Designing a minibinder against Replication factor A protein 3

The site considered here, on Replication factor A protein 3 from leotiomyceta, mixes nonpolar, polar and charged side chains across helix, strand and loop. A binder has to cover this uneven surface closely while compensating any polar group that it strips of water.

The target sequence, which may be one domain of the protein: MDQVTPRITSRYLDSFVGQVVMIVGKVAQLRGDTAVVDSDGNITAQLNRESHLTTGNAVQLIGKVNPDLSVKVMDSLDLGSGAAVDMGVYQALVEASHRVREIHF

The starting design, a 63-residue minibinder that meets the target with two helices: NPIFEDLRIAKMIIKKVIEILEEAEEEDGDDEGDDEEKKYVKKLKKALKFLDKIQEKWEKKYQ

This is the structural model for those sequences.
């Protein structure tokens, strides 16, 4: 079984420092080269030139968790209107994925 | 491509959790007291559909 990139929310950040993670959240704010993305809490995303986020939309980020708990974005995917994305569903997915990781993936 | 392998594994995990929870419901989970577990299973089934949508969007980005 190949490596798996963990799917997380904000509360997992301190457990994944230095690791590449996947995060789904809603873009709350954009400022220059940073964004605030809400994924059961605010995450500061450090964007690259290819990152195209839209305030009010949901996004999936792939990025590395920094020691200050910001995320250096490596890739992003626009998921459309944030109202169409159910964060409770994403939270359940995240919780389930971490329970089963203990079984060897 | 690691993105699509991660999606395959995530779906496999979610399907396994659903199977485990539905087997437990068959033993004693038909009562009203298990409404929270039924809601959780429903959310996990929605999560599979959510992952399918994400996969479609990634496929379009990297075709």
């Amino acid at each position: 079984m190949d490596q798996v990139t963990p799917r997380i929310t904000s509360r997992y950040l301190d457990s994944f420092v230095g690791q590449v993670v996947m995060i789904v959240g809603k873009v709350a704010q954009l400022r220059g080269d940073t964004a605030v993305v809400d994924s059961d809490g605010n995450i500061t995303a450090q964007l690259n030139r290819e990152s195209h986020l839209t305030t009010g939309n949901a996004v999936q980020l792939i990025g590395k968790v920094n020691p200050d708990l910001s995320v250096k974005v490596m890739d992003s995917l626009d998921l459309g209107s944030g109202a169409a994305v159910d964060m409770g569903v994403y939270q359940a997915l995240v919780e389930a994925s971490h329970r089963v990781r203990e079984i060897h993936f | 491509n690691p993105i699509f392998e991660d999606l395959r594994i995530a779906k496999m995990i979610i399907k396994k959790v659903i199977e485990i929870l539905e087997e437990a419901e068959e033993e004693d989970g038909d009562d009203e007291g298990d409404d929270e577990e039924k809601k959780y299973v429903k959310k996990l089934k929605k999560a599979l559909k959510f992952l399918d949508k994400i996969q479609e969007k990634w496929e379009k980005k990297y075709q």

All structures and binding outcomes described here come from computation, not from measurement. Each design adds a mutation to the reference, meaning the best binder so far, and is compared with it. The starting design is the first reference.

The binder's Asp6, in helix 1, lies against target Val4, Thr5 and Met22 and hydrogen-bonds to Thr5, including its backbone. True or false: would isoleucine in place of Asp6 outperform the reference? False, the two are predicted to tie, and the reference stays. Ile6 keeps only the Met22 contact. Elsewhere, binder Trp58 trades target Asp75 for Met22, and binder Lys61 gains target Leu77. New nonpolar contact may offset the lost hydrogen bonds.

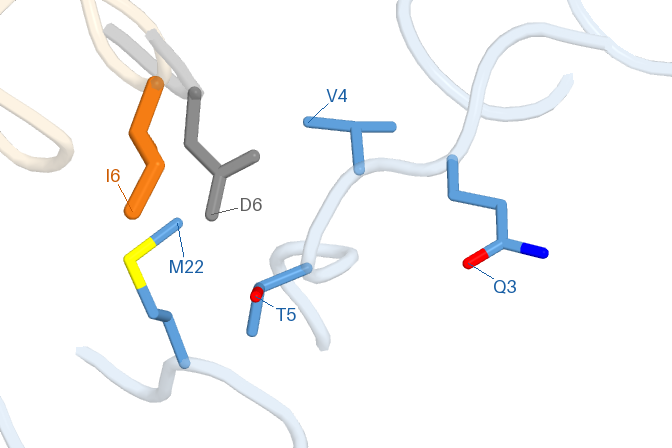
Isoleucine (orange) in place of binder Asp6 (gray), with target Gln3, Val4, Thr5 and Met22 in blue. Dashes in these pictures mark polar contacts in a single prediction; the description keeps to bonds found in a majority of the models.

In helix 2, binder Lys46 rests on target Val89. Should histidine in place of Lys46 be a priority to make? No, predicted binding falls, and lysine stays. The complex cannot be modelled reliably, so no contacts explain the loss. Perhaps a short ring cannot follow the valine surface as lysine's flexible chain does.

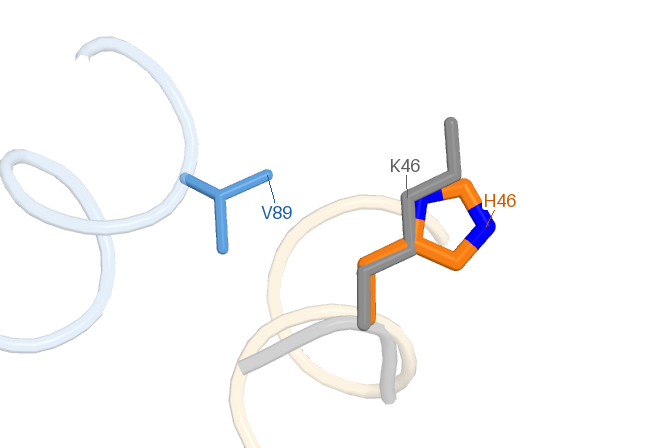
Histidine in place of binder Lys46, with target Val89.

Does asparagine in place of Asp6, the binder's hydrogen-bonding partner for target Thr5, gain or lose affinity? It is predicted to lose affinity and is dropped. Asn6 keeps target Met22 and the bond to the Thr5 backbone, but loses the other hydrogen bond and the packing against Val4 and Thr5. It seems to weaken the polar attachment without offering isoleucine's nonpolar surface in return.

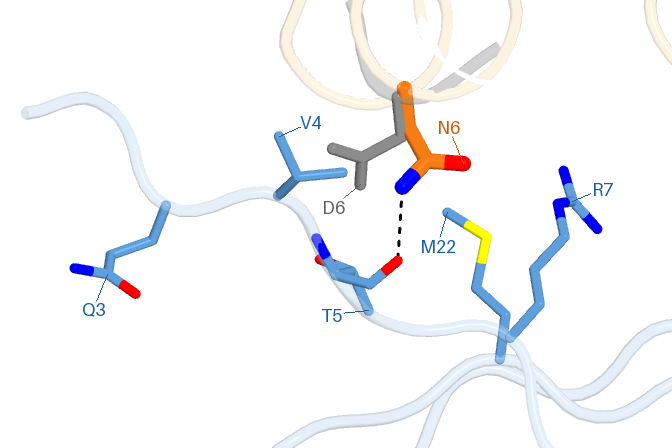
Asparagine in place of binder Asp6, with target Gln3, Val4, Thr5, Arg7 and Met22.

Binder Ile13, in helix 1, touches target Val100. Is it true that methionine in place of Ile13 would beat the reference? No, the prediction is a tie, and isoleucine stays. Met13 holds Val100 and also reaches target Ser97, but the cost of ordering a more flexible chain may cancel that addition.

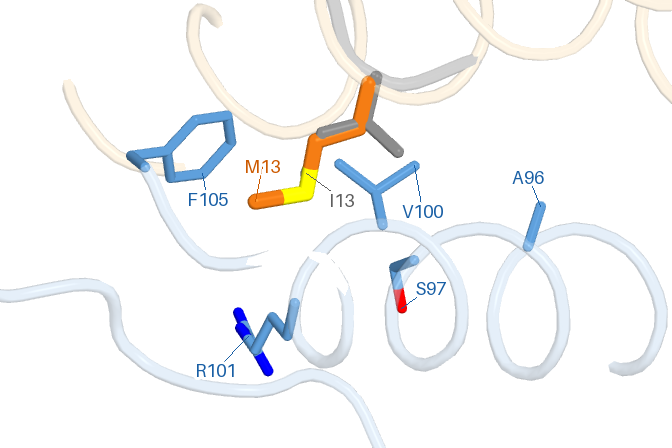
Methionine in place of binder Ile13, with target Ala96, Ser97, Val100, Arg101 and Phe105.

At the same contact with target Val100, does phenylalanine in place of binder Ile13 deserve priority? No, computed binding falls, and the mutation is set aside. Phe13 still meets Val100, and binder Lys61 gains target Leu77, so the contacts do not account for the decline. A rigid ring may fit here less comfortably than an aliphatic chain.

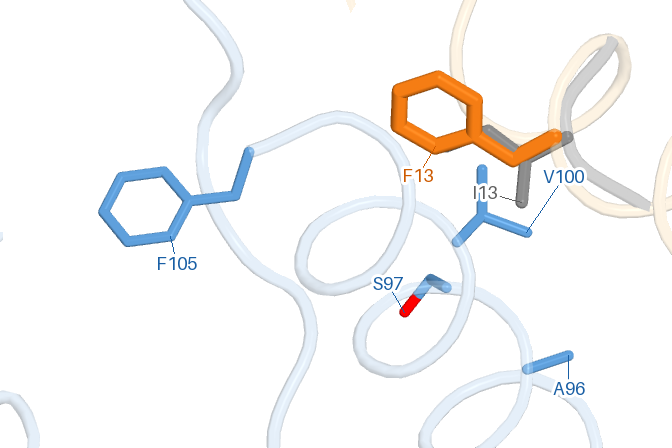
Phenylalanine in place of binder Ile13, with target Ala96, Ser97, Val100 and Phe105.

The neighbouring binder residue, Ile14, sits against target Leu93. Is affinity gained or lost with methionine in place of Ile14? Neither, according to the prediction, so the reference is unchanged. Met14 spreads over target Leu93, Ala96 and Ser97. Isoleucine probably already supplies the nonpolar contact that matters.

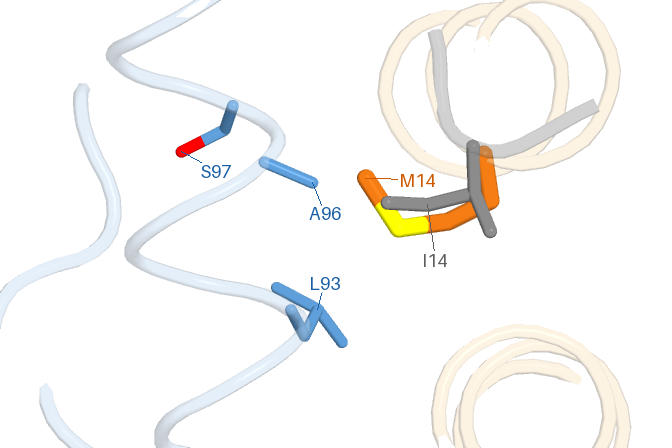
Methionine in place of binder Ile14, with target Leu93, Ala96 and Ser97.

True or false: would tyrosine in place of binder Asp6, which contacts target Val4, Thr5 and Met22, outperform the reference? False, it is predicted to underperform by a wide margin and is discarded. No dependable bound arrangement emerges. Since isoleucine is tolerated here, the ring's bulk is a likelier cause than the loss of charge alone.

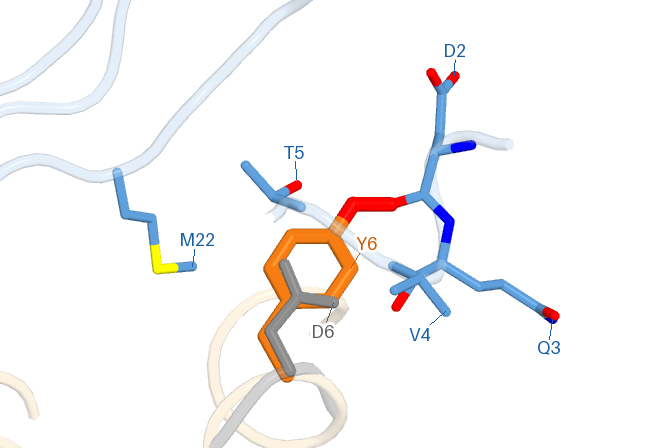
Tyrosine in place of binder Asp6, with target Asp2, Gln3, Val4, Thr5 and Met22.

Binder Lys43, in helix 2, leans on target Ala92. Should glutamine in place of Lys43 be prioritized? There is no particular reason to, as expected binding is about the same, and lysine stays. Gln43 only grazes target Asp86, Gly88, Val89 and Ala92, which suggests that neither lysine's charge nor its packing contributes much here.

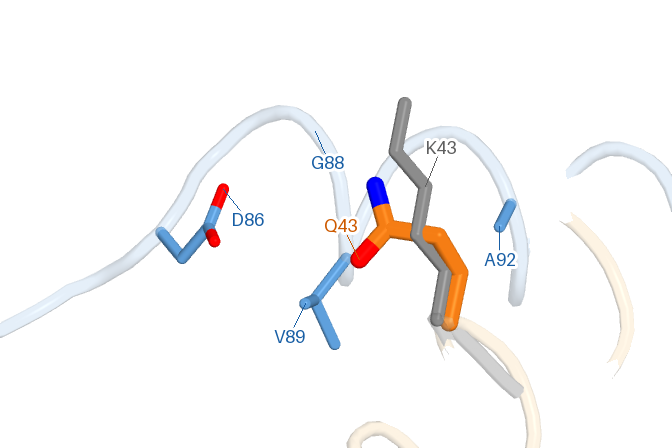
Glutamine in place of binder Lys43, with target Asp86, Gly88, Val89 and Ala92.

Does valine in place of binder Ile13, opposite target Val100, raise or lower affinity? Modelled affinity hardly moves, and the reference stands. Val13 touches target Val100 and Phe105. With isoleucine, methionine and valine about equal and phenylalanine worse, this position appears to accept aliphatic chains of several shapes.

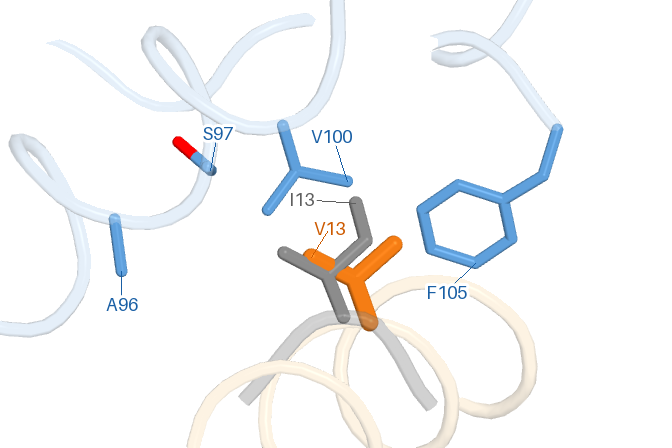
Valine in place of binder Ile13, with target Ala96, Ser97, Val100 and Phe105.

Binder Trp58, in helix 2, covers Gln60, Ile62, Asp75 and Leu77 on the target's strands. Is it true that asparagine in place of Trp58 would bind better? No, it is predicted to bind far worse, so tryptophan stays. The binder's placement becomes uncertain. A small polar amide presumably cannot replace the broad indole ring that spans these strands.

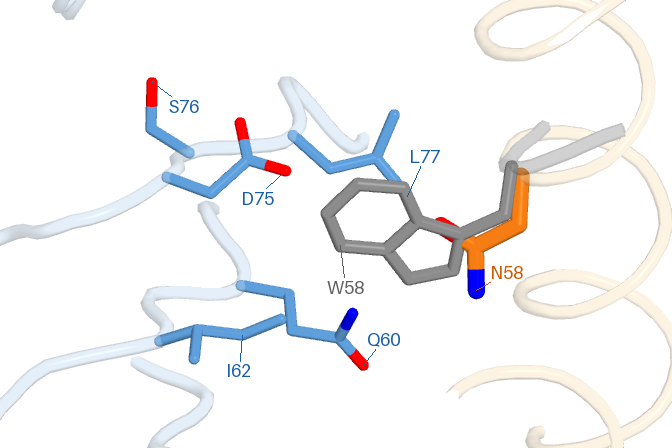
Asparagine in place of binder Trp58, with target Gln60, Ile62, Asp75, Ser76 and Leu77.

Binder Ala47, in helix 2, meets target Leu93. Is serine in place of Ala47 worth prioritizing? Not especially, since predicted binding is essentially unchanged, and alanine is retained. Ser47 makes the same contact with Leu93, probably because it is nearly as small.

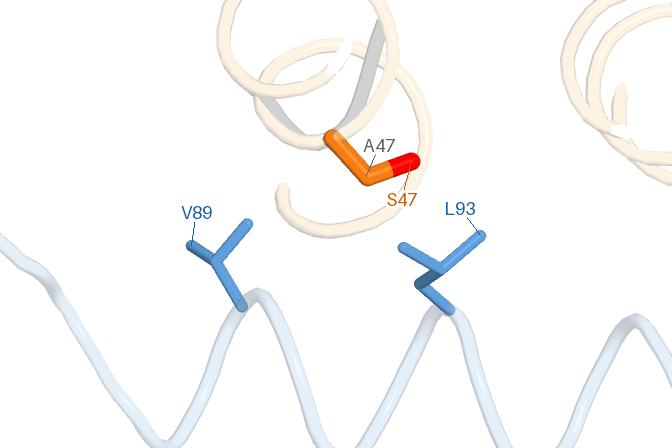
Serine in place of binder Ala47, with target Val89 and Leu93.

With tryptophan in place of Ala47, at that same contact with target Leu93, does the binder gain or lose affinity? It loses a great deal of predicted affinity, and the mutation is dropped. There is no trustworthy model of the new contacts. Given that alanine and serine both fit, the likely problem is too little room against the target helix.

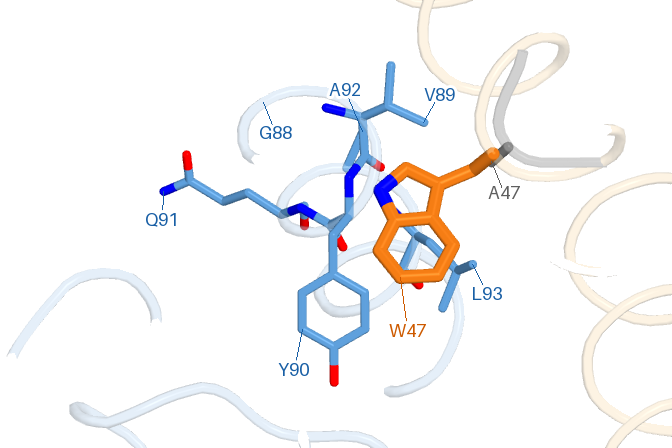
Tryptophan in place of binder Ala47, laid onto the reference's pose, with target Gly88 through Leu93.

Near the end of helix 2, binder Lys61 forms a salt bridge with target Asp75 and a hydrogen bond to the backbone of target Ser76. True or false: would tyrosine in place of Lys61 outperform the reference? False, computed binding is far weaker, and lysine stays. How this design would sit on the target is unclear. Uncharged tyrosine cannot form the salt bridge, which plausibly explains much of the loss.

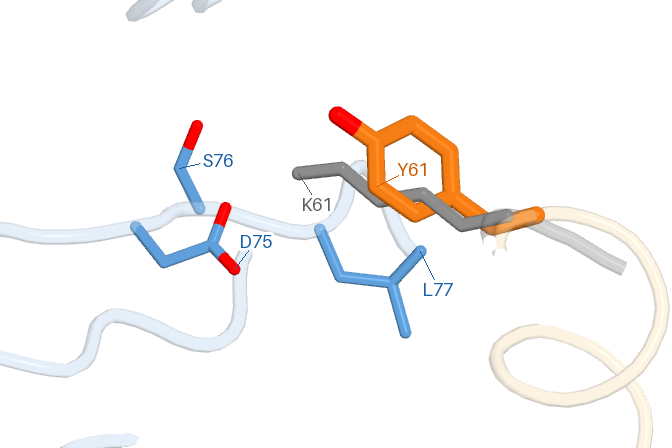
Tyrosine in place of binder Lys61, with target Asp75, Ser76 and Leu77.

Binder Tyr40, early in helix 2, contacts target Ala92. Should tryptophan in place of Tyr40 get priority? No, binding is expected to fall, and tyrosine is kept. Trp40 leaves Ala92 for target Glu95, Ala96 and Arg99. Lying against mobile, charged side chains may be worth less than the original fit on alanine.

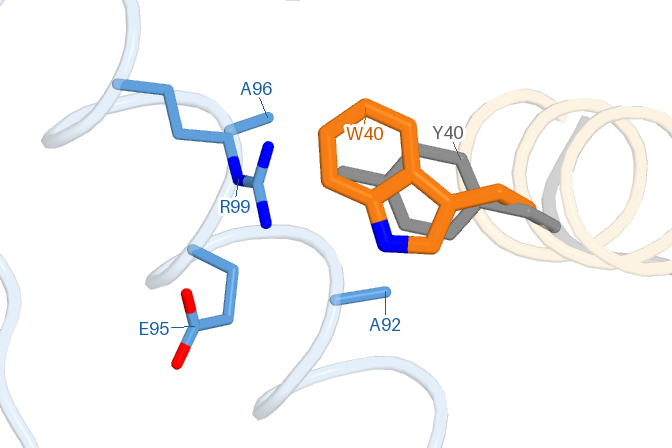
Tryptophan in place of binder Tyr40, with target Ala92, Glu95, Ala96 and Arg99.

Binder Ala10, in helix 1, just brushes Arg7 in a target loop. Does glutamate in place of Ala10 gain or lose affinity? It makes a large predicted gain, and this design becomes the reference. Glu10 forms a salt bridge with Arg7 and lies against both that arginine and target Leu93. Binder Ile54 also picks up target Leu79, while binder Asp6 loses target Met22. The likely reason for the gain is that glutamate has the reach and the charge to pair with an arginine that alanine leaves almost unused.

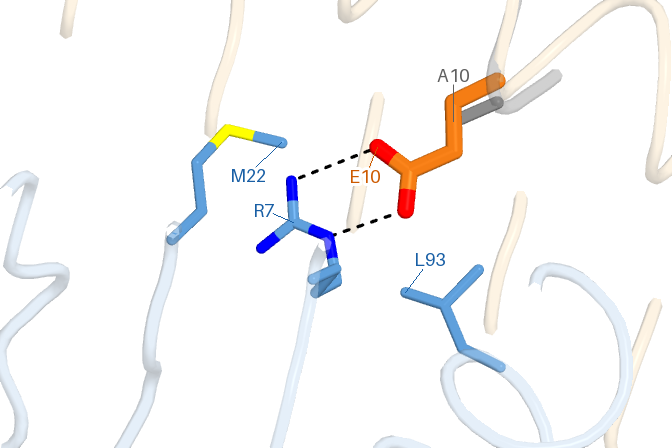
Glutamate in place of binder Ala10, with target Arg7, Met22 and Leu93.

Binder Leu7, also in helix 1, makes only glancing contact with target Arg7. Is it true that aspartate in place of Leu7 would beat the reference, which now carries Glu10? No, it is predicted to underperform, and leucine stays. Binder Asp7 forms its own salt bridge with the arginine, and binder Ile54 gains target Gln60. However, binder Ile9, Glu10 and Phe50 lose their packing against target Val4, Arg7 and Val85, respectively. A second acid may compete for the same arginine and unsettle the surrounding fit.

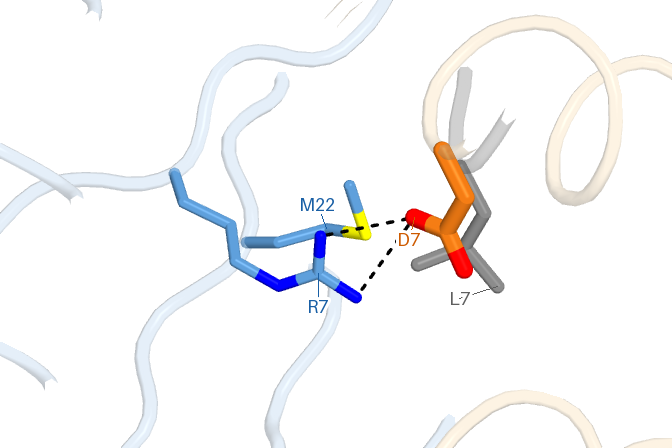
Aspartate in place of binder Leu7, with target Arg7 and Met22.

In the Glu10 reference, binder Asp6 touches target Val4 and Thr5 and still hydrogen-bonds to Thr5. Should isoleucine in place of Asp6 be prioritized in this setting? Yes, predicted binding rises, and this design becomes the reference. Ile6 gives up the hydrogen bonds and Val4, and rests on target Thr5 and Met22. Binder Ile9 loses target Val4, and binder Ile54 loses target Leu79. The same mutation only ties in the starting design, so its value depends on Glu10. Possibly the salt bridge makes the hydrogen bonds dispensable, while isoleucine restores the Met22 contact and removes a negative charge one turn from the glutamate.

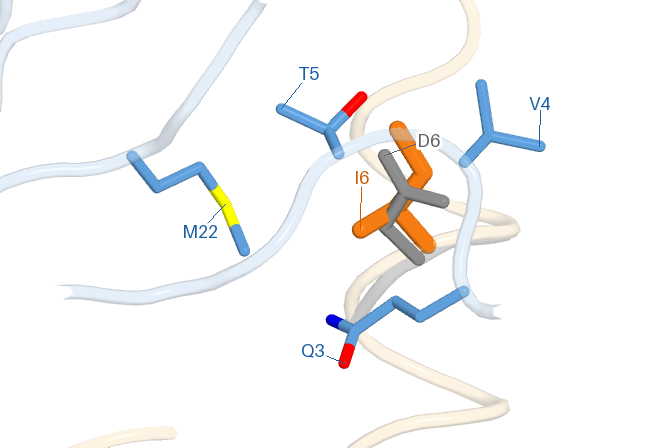
Isoleucine in place of binder Asp6, with target Gln3, Val4, Thr5 and Met22.

The best design overall carries glutamate in place of Ala10 and isoleucine in place of Asp6. It is predicted to bind far better than the starting design, and its interface is modelled with confidence.

Its sequence: NPIFEILRIEKMIIKKVIEILEEAEEEDGDDEGDDEEKKYVKKLKKALKFLDKIQEKWEKKYQ

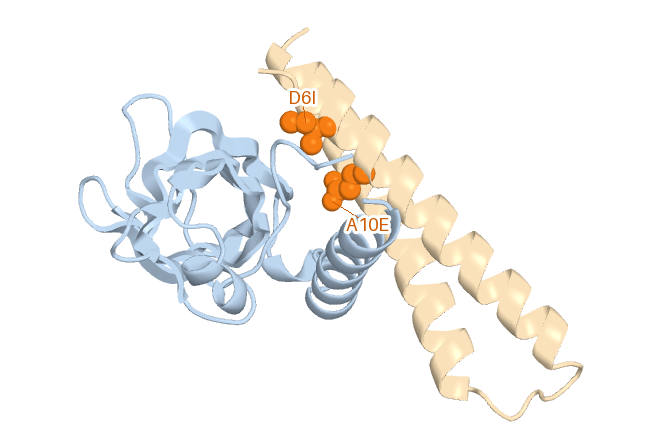
The whole final complex, with the target in pale blue, the binder in pale orange and the side chains that differ from the start as orange spheres.

Against this target, the predictions favor a largely nonpolar interface supported by salt bridges from binder Glu10 to target Arg7 and from binder Lys61 to target Asp75. They also favor a broad aromatic side chain at binder position 58, over target Ile62 and Leu77. Along the target helix, they support aliphatic chains at binder positions 13 and 14, a small residue at 47, and keeping Tyr40 and Lys46, while position 43 accepts lysine or glutamine. Once Glu10 is present, isoleucine is preferred at binder position 6, against target Met22.

The changes that the predictions advise against in the binder are aromatic rings at positions 6, 13, 46, 47 and 61, a larger ring at 40, asparagine at 6 or 58, and a second acid at 7 alongside Glu10.